# Nanobody substitutions against a Bacillus helix-turn-helix regulator

The target was a helix-turn-helix transcriptional regulator from Bacillus.

Target sequence: MEEKSTSRLEDERRKKGLKLKDVAKDLGIVPQLLNAIEKNRRSVSSQLALKIANYYSKPVEYFFMATRFETRSSKNE

Starting nanobody (VHH), numbered sequentially along the chain: DVQLQASGGGSVQAGGSLRLSCVASQNISNFNAVGWYRQVPGSQRERVALIIGDIPDYAGSVEGRFTISRDNAKNSIYLQMNNLKPEDSAVYYCRARGSREYWGQGTQVTVSS

Co-folded model of the target and the binder:
């Protein structure tokens, strides 16, 4: 059987038997946003990425590519 | 099976403070999220504050006024509620989520103007 590609985030939620709407409620976001993040249709802020990683007790890099952290501007030099 | 016992509710005038406590029958460090929800009759339970991993996260309506904390040695979760407003009146429920979801019985908070 051909395995459908899923994100590590979706896999972790399903492995723990958690429903998408319940996880979204705990994270303080709408279920549609969590679904979009799980399906790689939306990027995630560094703040939300940390909250999600902490929710599952995994390091951020387990779920997310590390290159999505934003660098602070230095324009007032 | 996990039992959660919430206490510390009561009546207070607006501007006052209350401290809620929740004692778990098991080690609370095993849960992904622990914290507090509240419910006004006729409405759904709403999130007040959770500790997710080691990071507190608050609903916007209580940020700056409420502080959640945890004492793993006592298997306890606390909610310090300052500058209380009448709209904070509700039954407050302790919640823990790991592989399963657990709720306490609730404690009534009543804030009069």
């Amino acid at each position: 059987m051909e395995e459908k590609s899923t994100s590590r985030l979706e896999d972790e939620r399903r492995k723990k038997g958690l429903k998408l709407k319940d996880v979204a409620k705990d994270l303080g976001i709408v279920p549609q946003l969590l679904n979009a993040i799980e399906k790689n249709r939306r990027s995630v802020s560094s703040q939300l990425a940390l909250k999600i990683a902490n929710y599952y007790s995994k390091p951020v890099e387990y779920f997310f590519m590390a290159t999505r952290f934003e660098t602070r501007s230095s324009k007032n030099e | 099976d996990v039992q959660l016992q919430a206490s510390g509710g009561g009546s207070v005038q607006a501007g006052g403070s209350l401290r809620l406590s929740c004692v778990a029958s098991q080690n609370i460090s095993n849960f992904n999220a622990v914290g507090w929800y509240r419910q006004v009759p006729g409405s759904q339970r709403e999130r007040v504050a959770l500790i997710i991993g080691d990071i507190p996260d608050y609903a916007g309506s209580v940020e700056g006024r409420f502080t959640i904390s945890r004492d793993n040695a006592k298997n306890s979760i606390y909610l310090q509620m300052n500058n209380l407003k009448p709209e904070d009146s509700a039954v407050y429920y302790c919640r823990a989520r790991g592989s399963r979801e657990y709720w306490g019985q609730g404690t009534q908070v009543t804030v009069s103007s």

All structures were computed, and every statement about binding is a prediction drawn from a modelled interface rather than a measurement.

## Positions across the binding loops

In trial 1, the nanobody substitutions Leu50Gly + Ser99Gly weakened predicted binding relative to the starting design. They removed a hydrophobic side chain from CDR2 and a hydroxyl from CDR3, and both gave the backbone more freedom. Neither design could be placed reliably on the target, so no particular contact explained the result. The starting design remained the current lead.

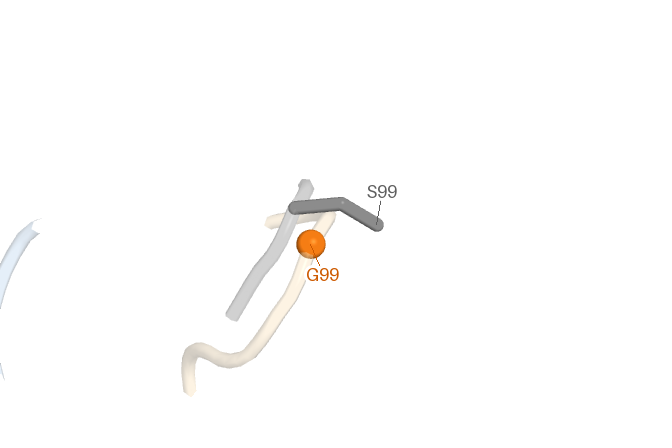
Ser99Gly is shown with the old binder laid onto the new pose, the old side chain in gray and the new in orange; target residues, blue in these close-ups, are too distant to appear. In every panel, a dashed line is a polar contact in that particular model; the description keeps to bonds found in a majority of the models.

Trial 2 introduced Asn32Gln + Gly53Leu, and the modelled interface deteriorated. The CDR1 amide became one carbon longer, while a flexible CDR2 glycine acquired a branched side chain. The binding orientation stayed uncertain, and the two effects could not be separated.

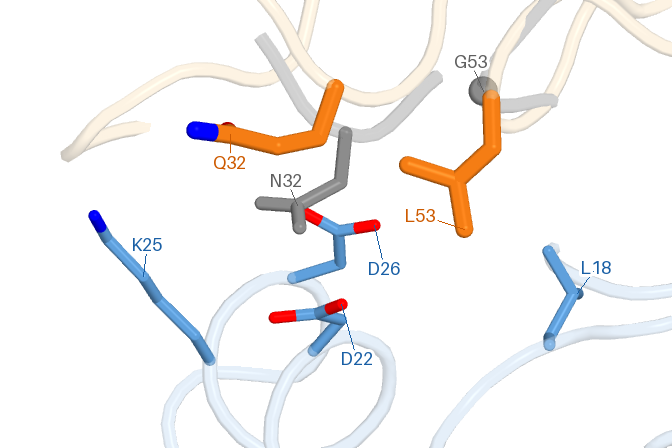
Asn32Gln + Gly53Leu appear with the target's Leu18, Asp22, Lys25 and Asp26, the old binder laid onto the new pose.

Asp57Thr, in trial 3, was predicted to diminish binding. It replaced a negatively charged CDR2 side chain with a neutral, beta-branched one. No dependable contacts were available, but because it was made alone, it showed that aspartate was preferred to threonine in this background.

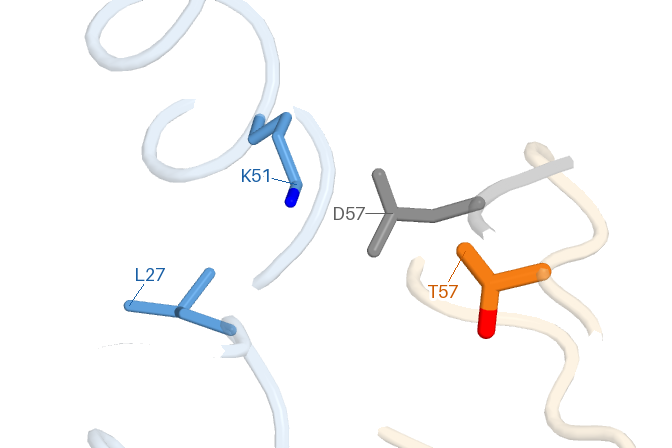
Asp57Thr is shown near the target's Leu27 and Lys51.

With Asp57Phe + Arg97Lys in trial 4, the modelled interaction also became weaker. An aromatic ring replaced the same acid, and CDR3 kept its positive charge but lost the guanidinium group, which can donate several hydrogen bonds at once. The model did not settle on an arrangement that could distinguish these losses.

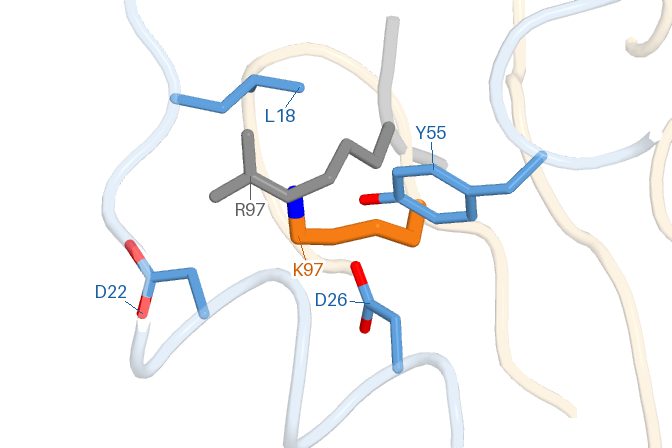
Arg97Lys is shown with the target's Leu18, Asp22, Asp26 and Tyr55.

Trial 5 combined Asn32Leu + Gly53Tyr and gave weaker predicted binding. Both substitutions added nonpolar surface, in CDR1 and CDR2 respectively. Such surface generally helps only when it fits against a partner, and no well-defined fit emerged.

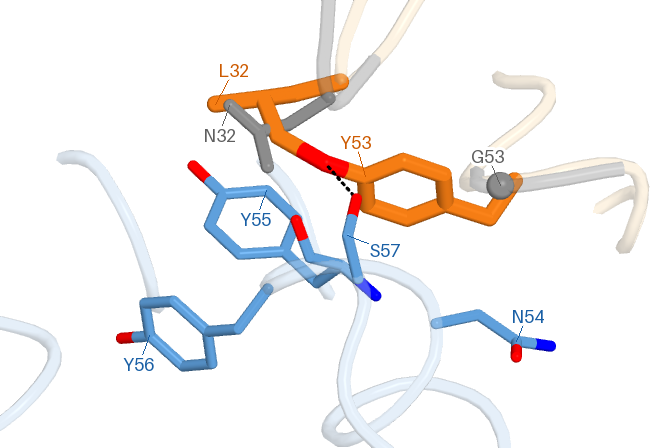
Asn32Leu + Gly53Tyr are drawn beside target residues Asn54, Tyr55, Tyr56 and Ser57.

## CDR2 and partner positions in CDR1 and CDR3

The modelled interface deteriorated with Leu50Ile in trial 6. This CDR2 substitution preserved size and hydrophobicity but moved the branch point next to the backbone. Side-chain shape therefore appeared to matter here, although the uncertain placement of both designs concealed why.

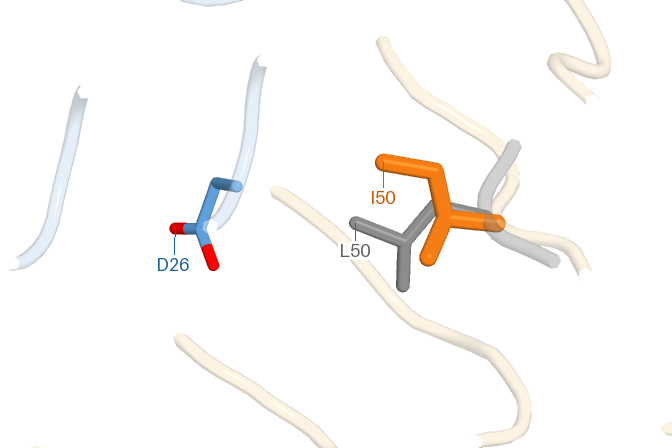
Leu50Ile is shown next to the target's Asp26.

In trial 7, Ile55Thr + Asp57Glu was predicted to diminish binding. One CDR2 position became smaller and more polar, while the other kept its negative charge on a longer side chain. Retaining the acid was not sufficient in this pair, and there were no trustworthy contacts to interpret.

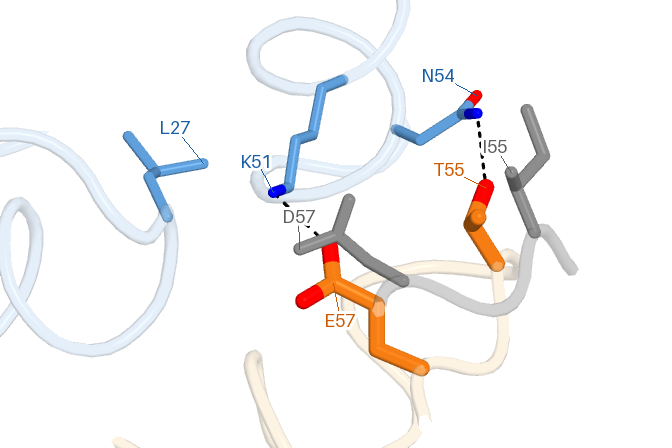
Ile55Thr + Asp57Glu appear with the target's Leu27, Lys51 and Asn54.

Ile55Arg + Asp57Thr made the modelled interaction weaker in trial 8. Together they removed a branched hydrophobic group and shifted CDR2 toward positive charge, without producing a credible complex. Since Asp57Thr had been unfavorable alone, the role of the arginine remained open.

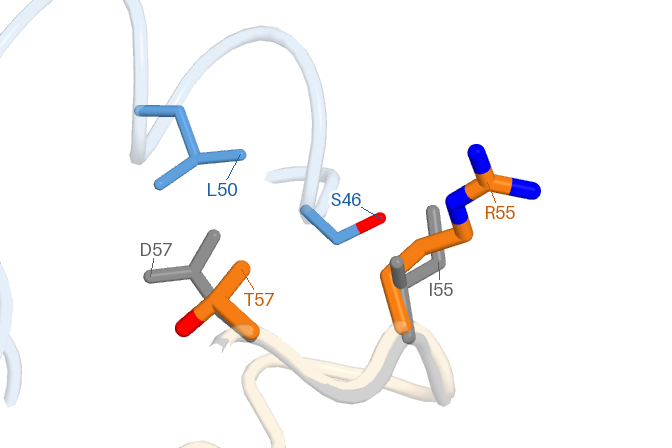
Ile55Arg + Asp57Thr are shown with the target's Ser46 and Leu50, the old binder laid onto the new pose.

Predicted binding was weaker for Ile55Pro + Ser99Thr in trial 9. Proline constrained the CDR2 backbone and removed an amide hydrogen, whereas threonine added a methyl group beside the CDR3 hydroxyl. The orientation remained unresolved. Every pair that replaced Ile55 had fared poorly, though none had isolated that position.

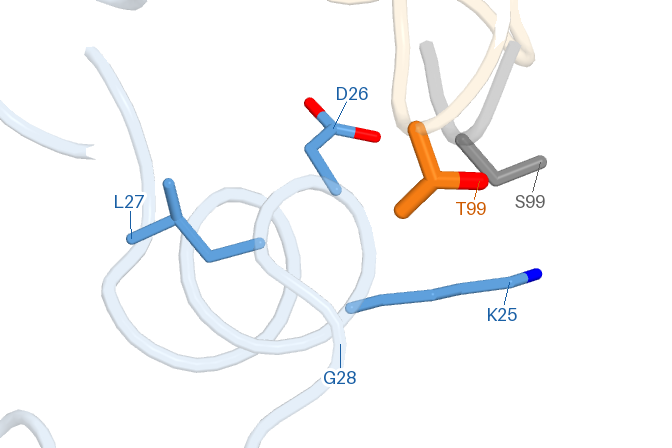
Ser99Thr is drawn with target residues Lys25, Asp26, Leu27 and Gly28, the old binder laid onto the new pose.

Trial 10 tested Asn32Trp alone, and the modelled interface deteriorated. A small polar amide in CDR1 gave way to a large indole. The extra bulk may have been difficult to accommodate, but the complex was too uncertain to demonstrate a clash.

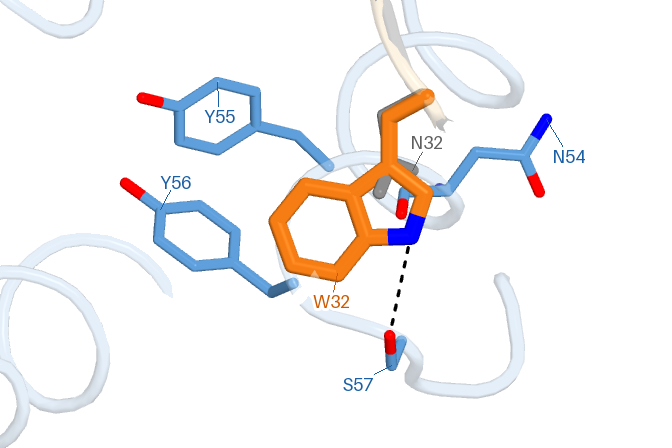
Asn32Trp appears with the target's Asn54, Tyr55, Tyr56 and Ser57, the old binder laid onto the new pose.

For Asn32Val + Leu50Asn in trial 11, the modelled interaction was weaker. CDR1 exchanged a polar group for a hydrophobic one, and CDR2 did the reverse. Either could have been responsible, as again no reliable contacts were obtained.

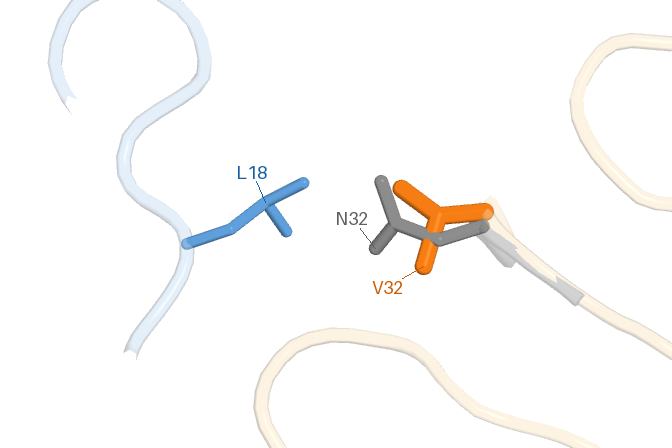
Asn32Val is shown near the target's Leu18, with the old binder laid onto the new pose.

## CDR2 together with CDR3

Asp54Glu + Gly98Ser left predicted binding essentially unchanged in trial 12. The pair lengthened a CDR2 acid and gave a CDR3 glycine a small polar side chain. It appeared to be tolerated, but the nanobody still lacked a defined position on the target, and the substitutions were not carried forward.

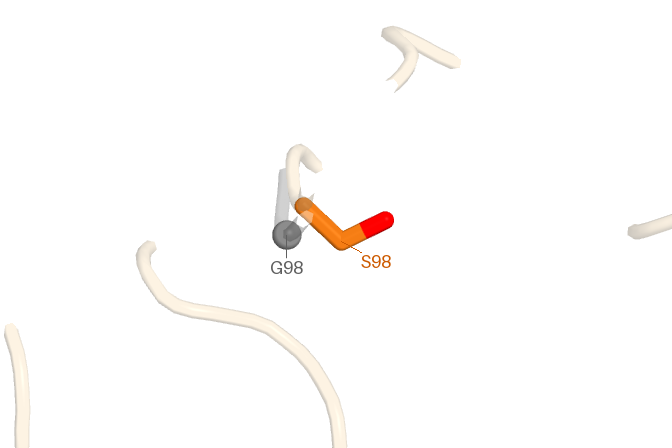
Gly98Ser is shown with no target residue close enough to be drawn.

In trial 13, Leu50Lys + Arg97His weakened the modelled interaction. A positive charge replaced the CDR2 leucine, while the CDR3 arginine became a shorter, mostly neutral residue. No structural explanation was available, although every variant lacking Leu50 had now fallen behind the current lead.

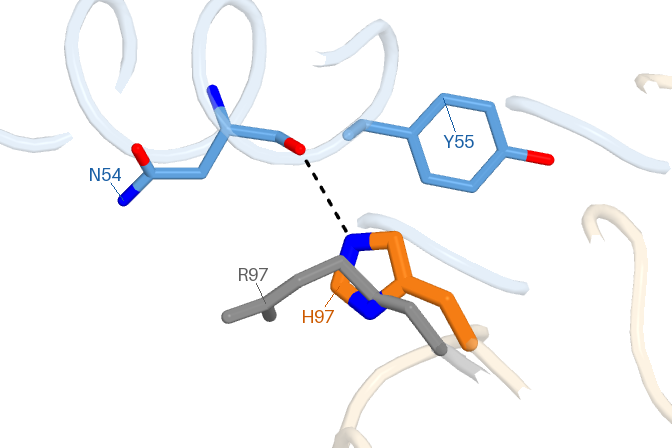
Arg97His is drawn with the target's Asn54 and Tyr55, the old binder laid onto the new pose.

Gly53Tyr + Arg97Ile was predicted to diminish binding in trial 14. It added an aromatic ring to CDR2 and removed a charge from CDR3, and the placement stayed ambiguous. Replacements of Gly53 and of Arg97 had been consistently unfavorable, but always alongside another substitution.

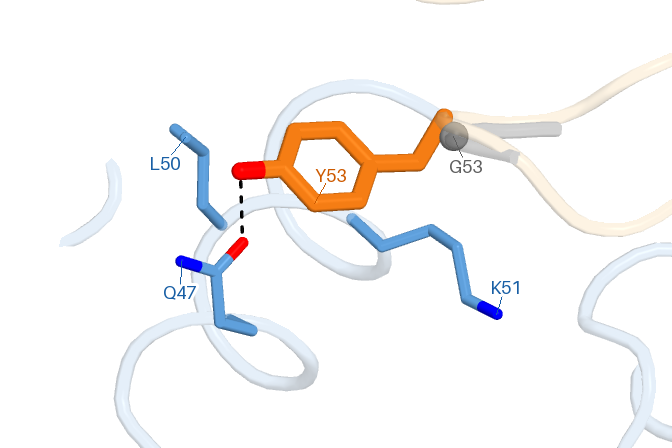
Gly53Tyr appears with the target's Gln47, Leu50 and Lys51, the old binder laid onto the new pose.

Trial 15 introduced Pro56Ala + Arg100Pro, and the modelled interface improved. The nanobody now adopted a credible orientation on the target, yet neither Ala56 nor Pro100 made a persistent contact with it. The effect was therefore probably indirect: removing a proline could have relaxed CDR2, while adding one could have restricted CDR3 and helped present neighboring side chains. Neither substitution could be credited alone. Both were carried forward in the current lead.

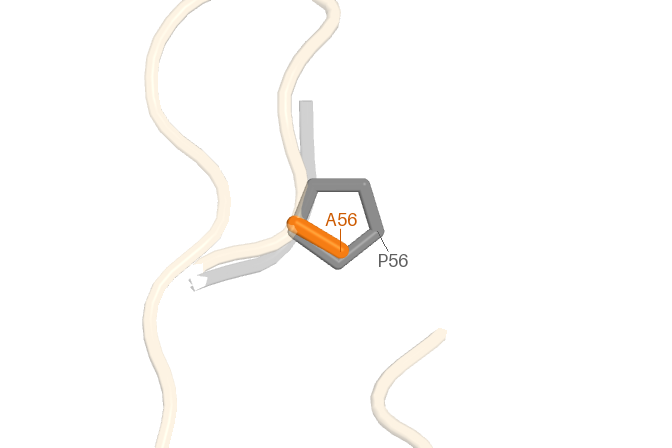
Pro56Ala is shown with no target residue within drawing range.

## CDR1 and the target's Tyr55

Asn32Pro was predicted to boost binding in trial 16. In the current lead, Asn32 had rested against the target's Tyr55 and formed a hydrogen bond to its backbone. Proline gave up that bond but kept the nonpolar contact, for which its ring is well suited beside an aromatic residue. Elsewhere, the nanobody's Arg97 gained packing against the target's Leu18 and lost packing against Asp26.

The hydrogen bond was evidently dispensable. Because glutamine, leucine, tryptophan and valine had not helped in the starting background, albeit mostly in pairs, hydrophobicity alone seemed an unlikely explanation. Proline's compact shape and restraint of the CDR1 backbone offered a more plausible one. This variant became the current lead.

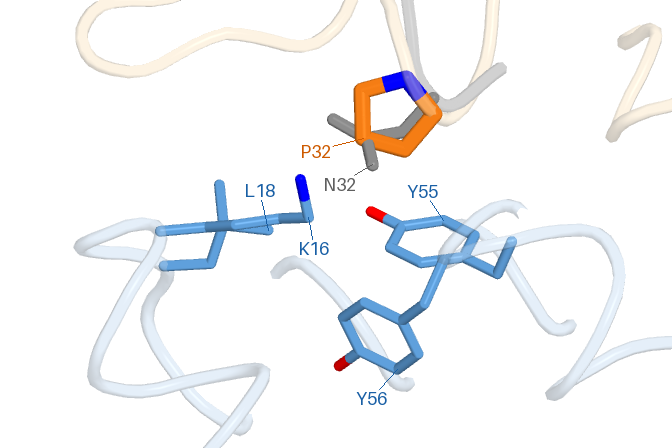
Asn32Pro is shown with the target's Lys16, Leu18, Tyr55 and Tyr56.

With Pro32Arg in trial 17, predicted binding was far weaker. Pro32 had lain against the target's Tyr55, whereas the arginine variant could no longer be positioned reliably at all. A long, flexible, charged side chain presumably sacrificed both the close fit and the backbone restraint, consistent with the preceding interpretation. The current lead retained Pro32.

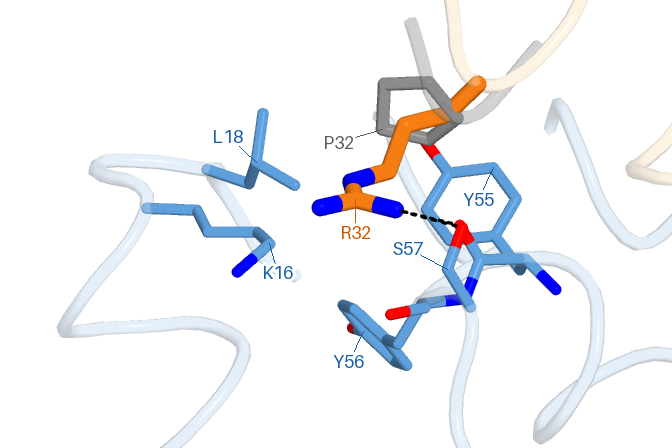
Pro32Arg is drawn among target residues Lys16, Leu18, Tyr55, Tyr56 and Ser57.

## The CDR1 and CDR2 periphery

The modelled interaction became stronger with Ser29Asn + Asp54Glu in trial 18. Position 29 in CDR1 had no consistent contact with the target as either serine or asparagine. The nanobody's residue 54 formed a backbone hydrogen bond with the target's Asn54 both before and after, so the longer acid preserved an existing interaction. These contacts did not explain the gain. Asp54Glu had also been part of the neutral pair in trial 12, and its own contribution remained unknown. Both substitutions entered the current lead.

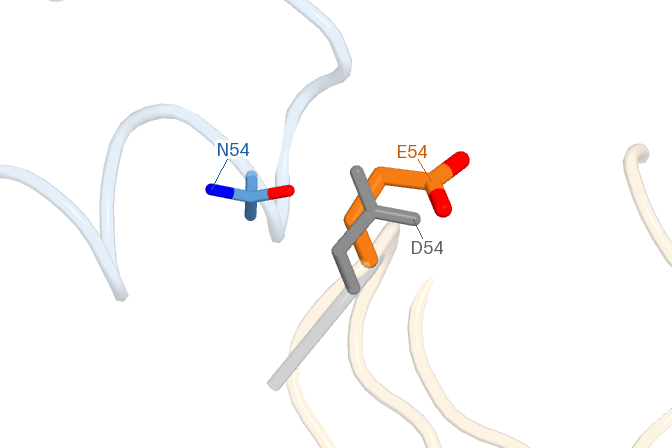
Asp54Glu is shown beside the target's Asn54.

Trial 19 added Asn30Ser + Ala56Leu, and predicted binding was stronger. The pair shortened a polar CDR1 side chain and enlarged a nonpolar one in CDR2. Neither position engaged the target steadily before or after, so an influence on loop conformation was possible but unproven. Both substitutions were kept.

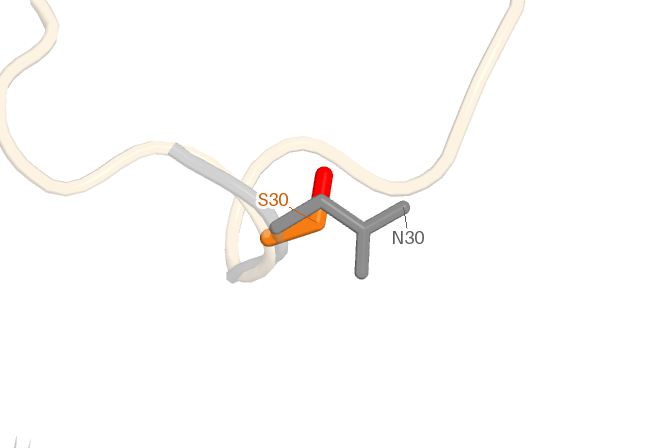
Asn30Ser is shown without any target residue near enough to be included.

## The overall interface

The best design came from trial 19 and differed from the start by Ser29Asn + Asn30Ser + Asn32Pro + Asp54Glu + Pro56Leu + Arg100Pro. Its predicted binding was far stronger than that of the starting design, and its interface was modelled with confidence.

Final sequence: DVQLQASGGGSVQAGGSLRLSCVASQNINSFPAVGWYRQVPGSQRERVALIIGEILDYAGSVEGRFTISRDNAKNSIYLQMNNLKPEDSAVYYCRARGSPEYWGQGTQVTVSS

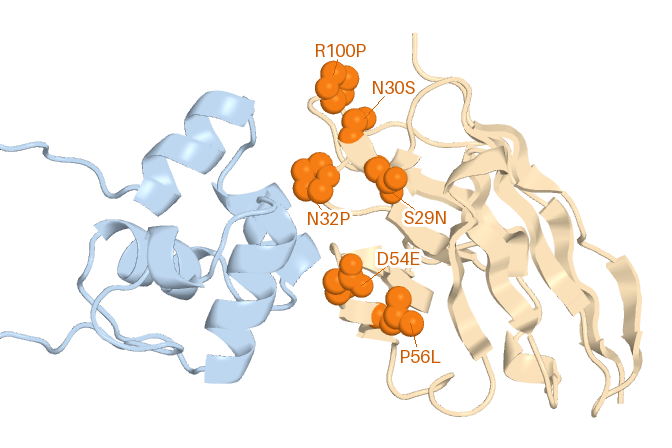
The whole final complex is shown with the target in pale blue, the binder in pale orange and the side chains that differ from the start as orange spheres.

The predictions favored a binder that combined compact nonpolar packing with complementary charges on two helical stretches of the target. Along the first, the target's Asp22 and Asp26 called for positive side chains. The nanobody's Arg97 formed salt bridges with both and packed against Leu18 and Asp22, while Arg95 formed another salt bridge with Asp26. The nanobody's Ala33 and Leu50 also rested against Asp26, and its small, polar Ser99 hydrogen-bonded to the backbone of Gly17 in the adjoining target loop.

Along the second stretch, the nanobody's Pro32 contacted the target's Tyr55. Its branched, hydrophobic Ile52 lay against the target's Lys51, Asn54 and Tyr55, and its Ile55 against the target's Leu50, Lys51 and Asn54. The nanobody's Asp57 supplied a negative partner for Lys51, and Glu54 maintained the backbone hydrogen bond with the target's Asn54. Ala33, Ile52 and Arg95 were never varied, so their importance rested on modelled contacts alone.

The clearest predicted preferences were for proline over asparagine or arginine at nanobody position 32, leucine over isoleucine at 50 and aspartate over threonine at 57, the latter two seen in the starting background. The predictions argued against long or bulky residues at 32 and, less directly, against replacing Gly53, Ile55, Arg97 or Ser99. They also favored exploring loop positions that make no lasting target contact, such as 29, 30, 56 and 100, while leaving the charged and packing residues in place.